Target, a DNA-binding protein with a helix-turn-helix domain, from Corynebacterium: MSTEDKRRSPEPAWLLNITTDSRHAIAQRLGISHTKLNRQINGTTPLTADLVLNIAHAYKADPIRALLQAGKLTPSDMRPYSAANNALAALTNKTLLQELLRREPVEGD
Starting binder, a nanobody of 114 residues: QVQLVETGGGLVQPGGSLRLSCTASGFIFSFATMTWYRQAPGKQRELVAVIIVGYGVTNYTDSVRGRFTISRDNTKNMVYLQMNSLKPEDTAVYYCNVRGSDSWGQGTQVTVSS

Backbone model:
Amino acid sequence: MSTEDKRRSPEPAWLLNITTDSRHAIAQRLGISHTKLNRQINGTTPLTADLVLNIAHAYKADPIRALLQAGKLTPSDMRPYSAANNALAALTNKTLLQELLRREPVEGD
Amino acid sequence: QVQLVETGGGLVQPGGSLRLSCTASGFIFSFATMTWYRQAPGKQRELVAVIIVGYGVTNYTDSVRGRFTISRDNTKNMVYLQMNSLKPEDTAVYYCNVRGSDSWGQGTQVTVSS
Repeated sequence: MSTEDKRRSPEPAWLLNITTDSRHAIAQRLGISHTKLNRQINGTTPLTADLVLNIAHAYKADPIRALLQAGKLTPSDMRPYSAANNALAALTNKTLLQELLRREPVEGD
Repeated sequence: QVQLVETGGGLVQPGGSLRLSCTASGFIFSFATMTWYRQAPGKQRELVAVIIVGYGVTNYTDSVRGRFTISRDNTKNMVYLQMNSLKPEDTAVYYCNVRGSDSWGQGTQVTVSS
């Protein structure tokens, strides 16, 4: 019976692909509220690109893959930022991250 | 525990410049999104600037874009807000924070007055 704990949401796939640490450990590592982290992961408040990026960075995961898996990037977002080599790809990735952050509302908590 | 200390505020004439500093501790700095907020008397605290420390990418509220620059020094665990072309409407207490944190420093007062 795989439904013994119906009250707990499973971790989202993008997060499981990055780490098996508990949400408490993740929040402590990032220096953020465990409650606010839970709200974003549970979908009670919108998941932000910077949270996804900071988790990816903290655990040495690929930031672009993390954003794609989390639904913060689409293939159409990637098209203008294609690159031909590793040095140009690194510049392109930073430009893409900058534009993605610019698209998100600047909101206070 | 997250601790934040803001410094660098003061009295300045319109058109002047100030550089605010934030010392942050109690978390791994490079894993955070750092923010500057401001609160004018009788107003709600508003987000001014943000930096994703690990990637060095930034954003700003429209009223300060082009005038303010957020930056960081990973070796000192410090965040800065360079404020140029200051206006009386920039008068506020400025706070830095870790985005998603419940902890706040005392802030630093910026007053822009002729």

Residues are numbered sequentially along each chain as shown, so the binder's numbers may differ from standard antibody schemes. All binding effects described here were predicted by computation; none was measured.

The site on the target combined several kinds of surface. Helix residues L53, H57, P63 and L97 offered a largely nonpolar patch, with L101 nearby. D50 supplied negative charge, K36 supplied positive charge, and the loop residues G31, I32 and S33 lay close to both. Near the end of the chain, V106 and E107 formed another edge.

In the starting model, the binder's CDR1 placed F31 against R29, H57 and A58 of the target, while T33 hydrogen-bonded to D50 and N54. In CDR2, Y55 lay on the nonpolar patch, and I52 and V57 also made nonpolar contacts. In CDR3, R99 formed a salt bridge with D50, and D102 formed one with K36. Framework residue L47 touched V106 and E107.

## Candidate 1: T58N/R99L

This candidate joined two mutations, T58N in CDR2 and R99L in CDR3. It was predicted to bind far more weakly than the starting design, which stayed the best design so far. T58 had used its backbone to hydrogen-bond with target Q98, and R99 had paired with target D50. No reliable pose emerged for the double mutant. Leucine has no charge to offer D50, which may have contributed, but the two changes were not separated here.

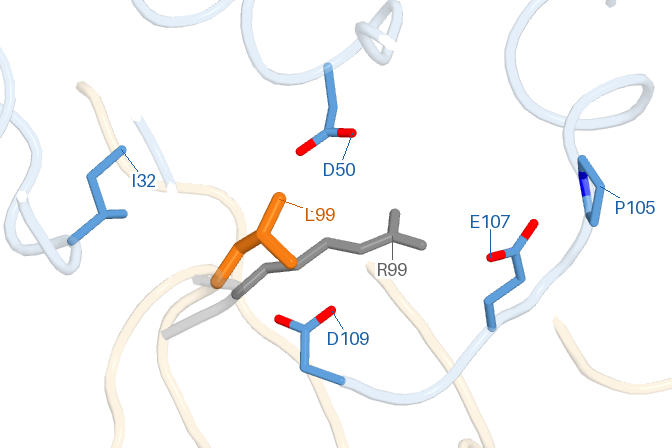
Close-up of R99L laid onto the earlier design's pose, with the old side chain gray, the new one orange and target residues including D50, E107 and D109 blue. Only one of the repeated predictions is pictured each time, with dashes for its possible hydrogen bonds; the text counts only contacts that most of the models share.

## Candidate 2: Y55R

Y55R replaced a CDR2 tyrosine with arginine. The change was expected to reduce affinity by a large margin, and the starting design was kept. Y55 had rested against L53, H57, P63 and L97 of the target. The arginine version could not be placed with confidence. A likely reason is that a charged, flexible side chain is a poor substitute for an aromatic ring on a mostly nonpolar patch.

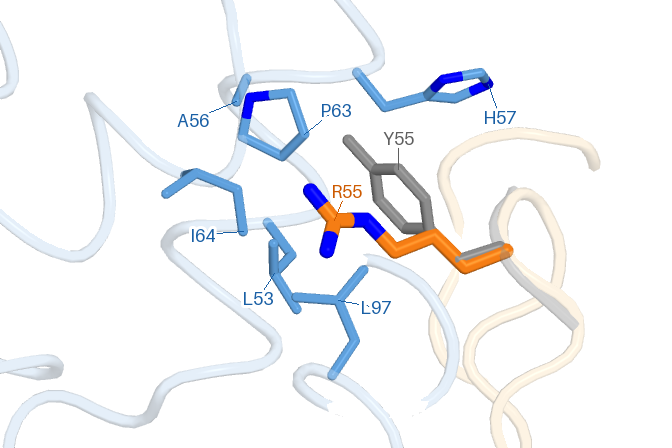
Close-up of Y55R laid onto the earlier design's pose, with target residues L53, H57, P63 and L97 among those drawn.

## Candidate 3: G54R/G100E

Here G54R in CDR2 was combined with G100E in CDR3. The pair was predicted to bind far more weakly, so the starting design still stood. G54 had made only marginal contact with target H57. G100 had hydrogen-bonded through its backbone to S33 and D109. The model gave no dependable position for either new side chain. Glutamate would bring negative charge near D109, a plausible handicap, though the result belongs to the pair and cannot be assigned to one mutation.

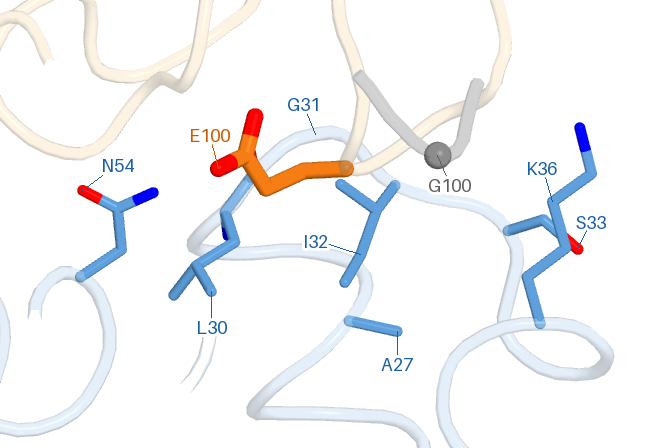
Close-up of G100E laid onto the earlier design's pose, with target residues including G31, I32, S33 and K36.

## Candidate 4: T33A/S101G

T33A in CDR1 and S101G in CDR3 were tried together. Affinity was expected to fall greatly, and the starting design remained the reference. T33 had hydrogen-bonded to target D50 and N54 and also touched D50; S101 had reached K36 through a backbone hydrogen bond. The pose of the double mutant was not trustworthy. Alanine cannot make the threonine's side-chain hydrogen bonds, which may explain part of the loss, but glycine at 101 could also have mattered.

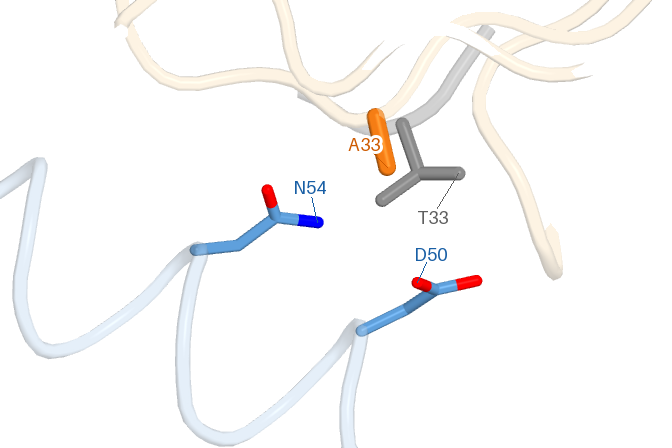
Close-up of T33A, with target residues D50 and N54.

## Candidate 5: R99M

R99M changed the CDR3 arginine alone. It was predicted to bind far more weakly than the starting design, which was retained. The arginine's salt bridge with target D50 was the contact at stake, and the model found no convincing placement for the methionine version. Methionine is long but uncharged, so the result suggests that length without positive charge is not enough beside D50.

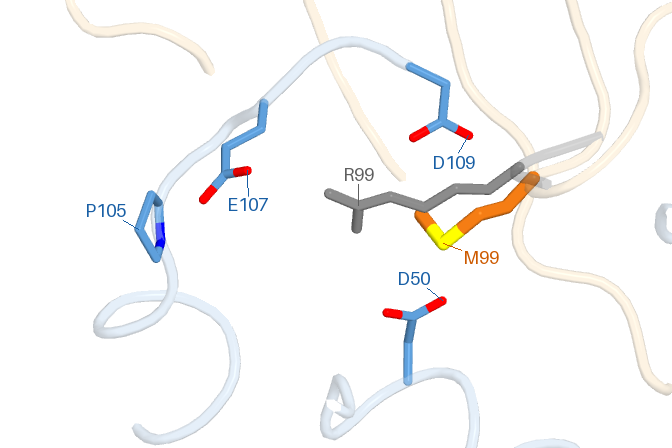
Close-up of R99M laid onto the earlier design's pose, with target residues D50, P105, E107 and D109.

## Candidate 6: Y55F

Y55F removed only the hydroxyl from the CDR2 tyrosine. This mutation was expected to enhance affinity, and the Y55F design became the best design so far. Phenylalanine kept the same four neighbours on the target: L53, H57, P63 and L97. The tyrosine had shown no hydrogen bond there, so losing a polar group on a largely nonpolar surface probably cost little and may have helped. The contact list itself does not show where the gain came from.

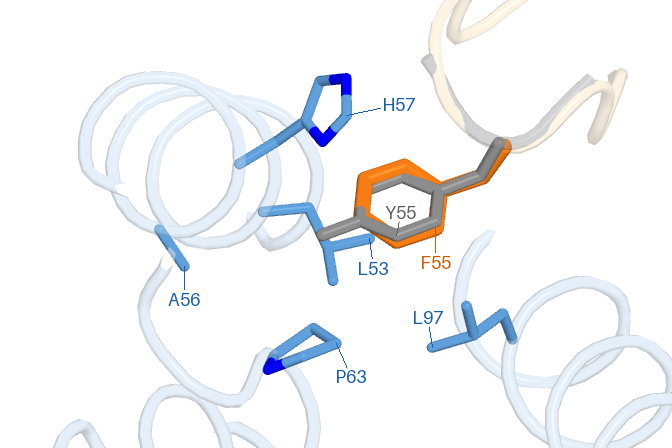
Close-up of Y55F, with target residues L53, A56, H57, P63 and L97.

## Candidate 7: F55L

F55L, made on the new best design, kept position 55 nonpolar but removed its ring. The candidate was predicted to bind far more weakly, and F55 was retained. The phenylalanine had covered L53, H57, P63 and L97, whereas no credible pose was obtained with leucine. Leucine is smaller and not aromatic, so greasiness alone does not seem to satisfy this patch.

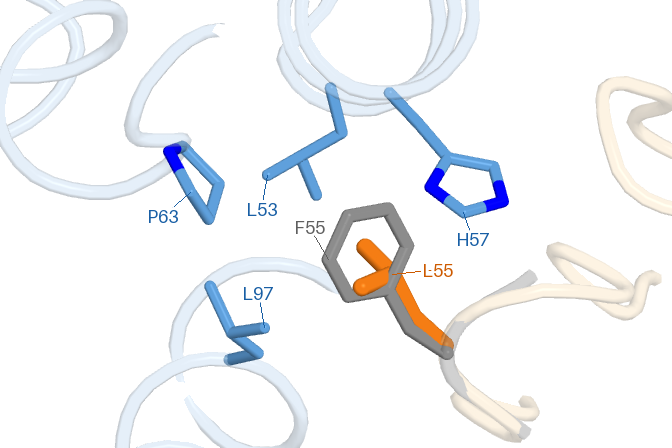
Close-up of F55L laid onto the earlier design's pose, with target residues L53, H57, P63 and L97.

## Candidate 8: N59V

N59V replaced a polar residue at the end of CDR2 with a nonpolar one. Predicted binding was essentially unchanged, and the best design so far kept N59. The asparagine side chain had hydrogen-bonded to the backbone of target L101 and E104 while touching L101 and V106. Valine gave up those hydrogen bonds but touched L101 and R102. Elsewhere, binder F27, I28 and F31 gained contacts with G31, R29 and L30, while L47 lost E107. These gains and losses may have roughly balanced.

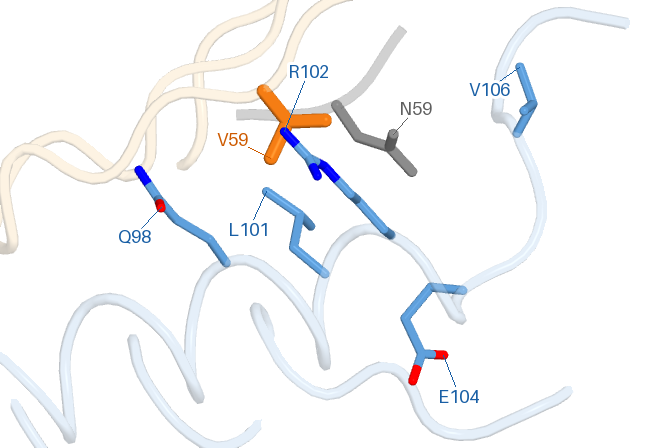
Close-up of N59V, with target residues Q98, L101, R102, E104 and V106.

## Candidate 9: A32N

A32N put a larger, polar side chain in CDR1. It was expected to reduce affinity by a wide margin, so A32 stayed in the best design so far. The alanine had made only slight contact with target N54. The asparagine gained a hydrogen bond to the backbone of L30, but the modelled pose moved, and contacts were lost from L47 to E107, V57 to K94 and N59 to V106. The extra bulk may have caused the shift, and one new hydrogen bond did not appear to make up for it.

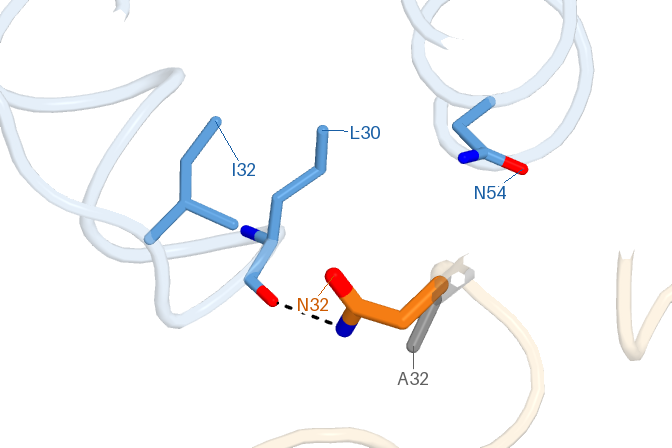
Close-up of A32N, with target residues L30, I32 and N54.

## Candidate 10: R99N

R99N exchanged the CDR3 arginine for a shorter, uncharged polar residue. Binding was predicted to be far weaker, and R99 was retained. In the best design so far, the arginine side chain paired with target D50 and also hydrogen-bonded to the backbone of E107. The asparagine version had no dependable pose. Polarity without the arginine's charge and reach seems insufficient here.

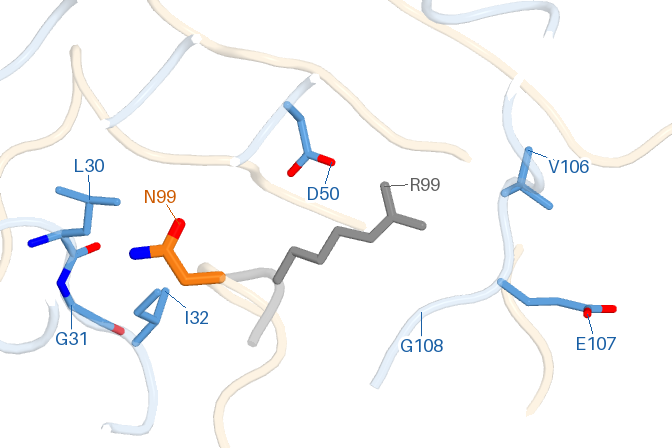
Close-up of R99N laid onto the earlier design's pose, with target residues including D50, V106, E107 and G108.

## Candidate 11: T58R

T58R introduced a long, positively charged side chain in CDR2. It was predicted to bind about as well as the best design so far, which was left unchanged. T58's backbone hydrogen bond to target Q98 disappeared, and R58 made only faint contact with Q98 and L101. V57 also lost its contact with K94. The small net effect suggests that position 58 contributes little through its side chain.

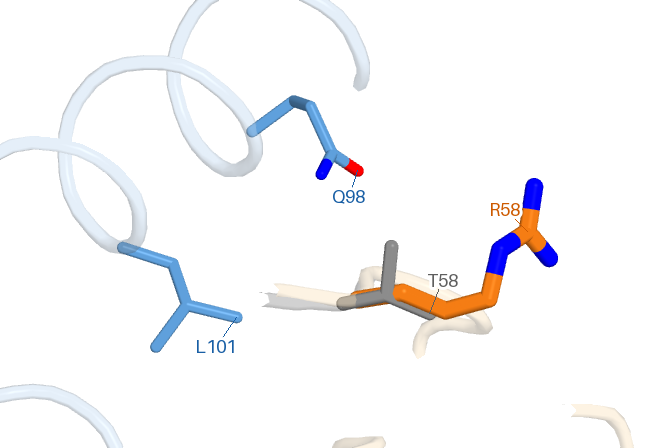
Close-up of T58R, with target residues Q98 and L101.

## Candidate 12: G100Y

G100Y placed a large aromatic residue in CDR3. The candidate was expected to enhance affinity and became the best design so far, now carrying Y55F and G100Y. G100 had offered a backbone hydrogen bond to target S33. Y100 kept it, while its side chain touched I32, K36, D50 and D109 and hydrogen-bonded to T48 and D50. Tyrosine probably suits this mixed surface because it brings both a broad ring and a polar hydroxyl.

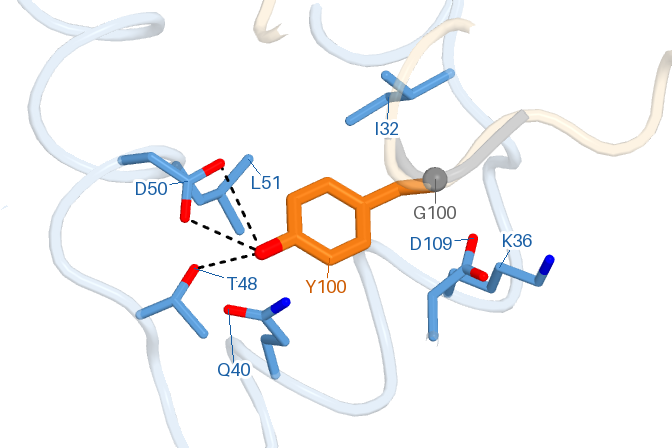
Close-up of G100Y, with target residues including I32, K36, T48, D50 and D109.

## Candidate 13: S101Y

S101Y tested a tyrosine at the next CDR3 position. It was predicted to bind far more weakly, so S101 remained. The serine's listed contact was a backbone hydrogen bond to target K36, and the tyrosine version yielded no reliable pose. Since the backbone made that bond, the problem may be the added bulk rather than the loss of serine's own side chain.

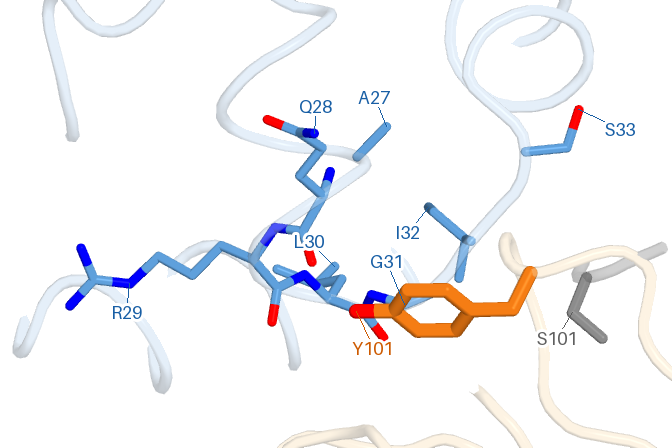
Close-up of S101Y laid onto the earlier design's pose, with target residues including R29, L30, G31, I32 and S33.

## Candidate 14: R99Y

R99Y substituted an aromatic residue for the CDR3 arginine. A large drop in affinity was expected, and the best design so far did not change. R99 had kept its salt bridge with D50 and its hydrogen bond to the E107 backbone. With tyrosine, the model reached no firm placement. Tyrosine can hydrogen-bond, but at neutral pH it carries no positive charge to pair with D50.

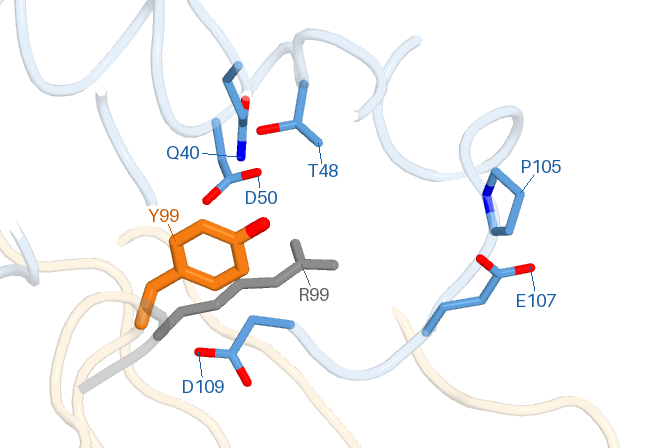
Close-up of R99Y laid onto the earlier design's pose, with target residues including T48, D50, E107 and D109.

## Candidate 15: T33Y

T33Y enlarged the CDR1 threonine. The mutation was predicted to weaken binding greatly, and T33 was kept. Threonine had hydrogen-bonded to target D50 and N54 from a compact side chain. The tyrosine version had no pose that could be relied on. Tyrosine also has a hydroxyl, so its much greater size is the more likely difficulty.

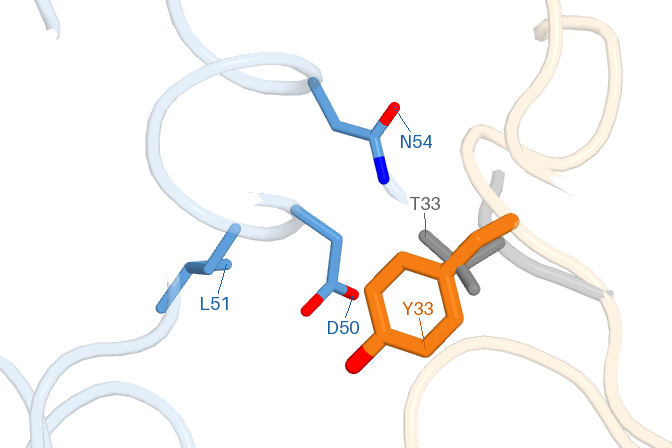
Close-up of T33Y laid onto the earlier design's pose, with target residues D50, L51 and N54.

## Candidate 16: V50T

V50T exchanged a nonpolar CDR2 residue for a polar one of similar size. Predicted affinity was nearly the same, and V50 stayed in the best design so far. The valine had lain at the margin of L101 and V106; threonine made only a light contact with L101. Binder D102 gained a hydrogen bond to S33, while V57 lost K94 and N59 lost its bond to the E104 backbone. With so little direct contact at position 50, a small effect is unsurprising.

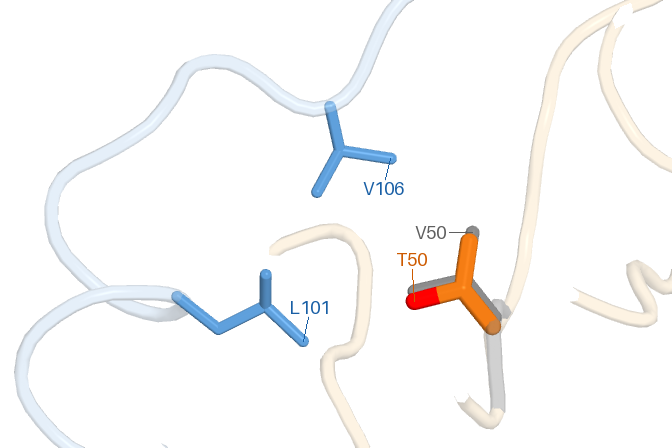
Close-up of V50T, with target residues L101 and V106.

## Candidate 17: A32P/R99K

A32P in CDR1 was joined with R99K in CDR3. The pair was predicted to bind far more weakly, leaving the best design so far in place. A32 had made slight contact with target N54, while R99 had bonded with D50 and the E107 backbone. No confident arrangement was found. Lysine keeps the positive charge but lacks arginine's broader hydrogen-bonding group, and proline restricts the backbone; either could have contributed, and this test cannot tell them apart.

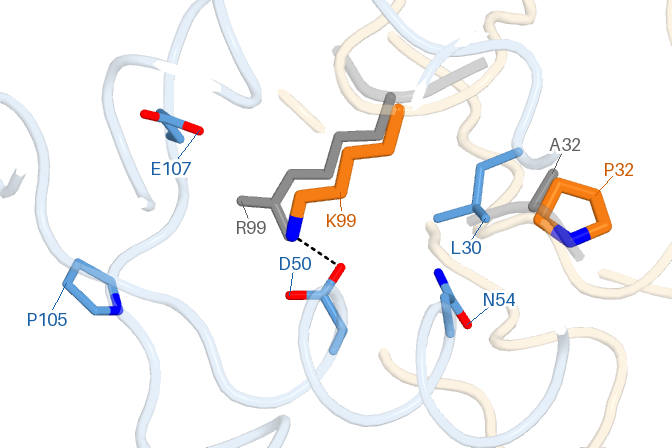
Close-up of A32P and R99K, with target residues L30, D50, N54, P105 and E107.

## Candidate 18: T58N/V98L

T58N in CDR2 was paired with V98L in CDR3. Together they were expected to enhance affinity, and both were carried into the best design so far. N58 kept the backbone hydrogen bond to target Q98. V98 had only grazed L30, G31 and I32, whereas L98 made a fuller contact with G31; Y100 also gained contact with L51. Leucine's slightly larger nonpolar side chain may have helped, but the two mutations were not tested apart.

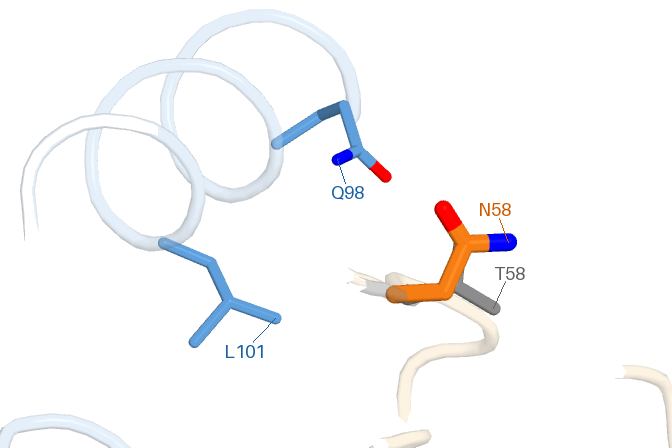
Close-up of T58N, with target residues Q98 and L101.

## Candidate 19: T33L/N58I

T33L in CDR1 was combined with N58I in CDR2. The candidate was predicted to bind far more weakly, so both T33 and N58 were retained. T33 had hydrogen-bonded to target D50 and N54, and N58 had used its backbone to reach Q98. The model offered no trustworthy pose. Leucine cannot replace threonine's side-chain hydrogen bonds, a likely weakness, although N58I may also have played a part.

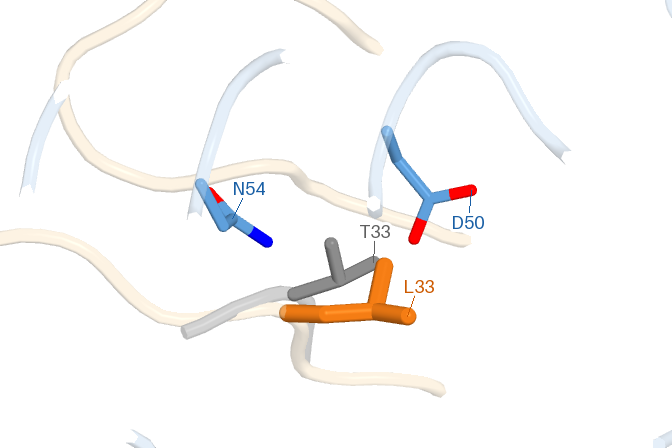
Close-up of T33L laid onto the earlier design's pose, with target residues D50 and N54.

## The final design

The overall best was the design from candidate 18, carrying Y55F, T58N, V98L and G100Y. It was predicted to bind far more tightly than the starting nanobody, with a confidently modelled interface.

Final binder: QVQLVETGGGLVQPGGSLRLSCTASGFIFSFATMTWYRQAPGKQRELVAVIIVGFGVNNYTDSVRGRFTISRDNTKNMVYLQMNSLKPEDTAVYYCNLRYSDSWGQGTQVTVSS

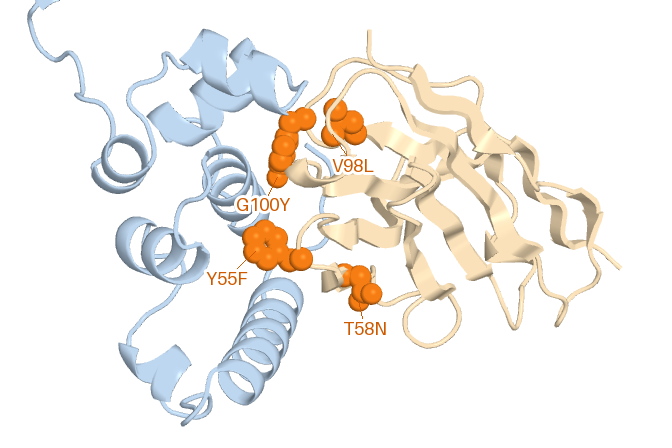
The whole final complex, with the target pale blue, the binder pale orange and the side chains that differ from the start shown as orange spheres.

## What this target wants from a binder

The predictions favor an aromatic side chain at position 55, against the target's L53, H57, P63 and L97. Phenylalanine did better than tyrosine, while leucine and arginine both did far worse. Shape and nonpolar character both seem to matter there.

Position 99 is best left as arginine, facing D50 and the E107 backbone. Methionine, asparagine and tyrosine each failed alone in the predictions; leucine and lysine failed only in pairs, so their own effects are less certain. Position 33 favors threonine, small enough to fit and able to hydrogen-bond with D50 and N54. Tyrosine failed there alone, while alanine and leucine failed alongside other mutations.

At position 100, tyrosine was favored over glycine, reaching I32, K36, T48, D50 and D109. That preference did not extend to its neighbour: S101 should stay small, since tyrosine there was predicted to be very harmful. Glycine at 101 was tested only with T33A, so it remains unresolved. At position 32, alanine is the safer choice; asparagine came with a shifted pose, and proline was tried only with R99K.

Other positions looked more forgiving. Threonine or arginine at 58, asparagine or valine at 59, and valine or threonine at 50 gave similar predictions. Asparagine at 58 and leucine at 98 were favored as a pair, without showing which mattered more. D102, which pairs with K36, was never varied; keeping it is sensible, but untested even in the model.

The broad advice is to match the surface piece by piece: an aromatic ring on the nonpolar patch, arginine beside D50, and a tyrosine where ring and hydroxyl can both be used. The main things to avoid are losing the charge at 99, losing the ring at 55, and adding bulk at 33 or 101.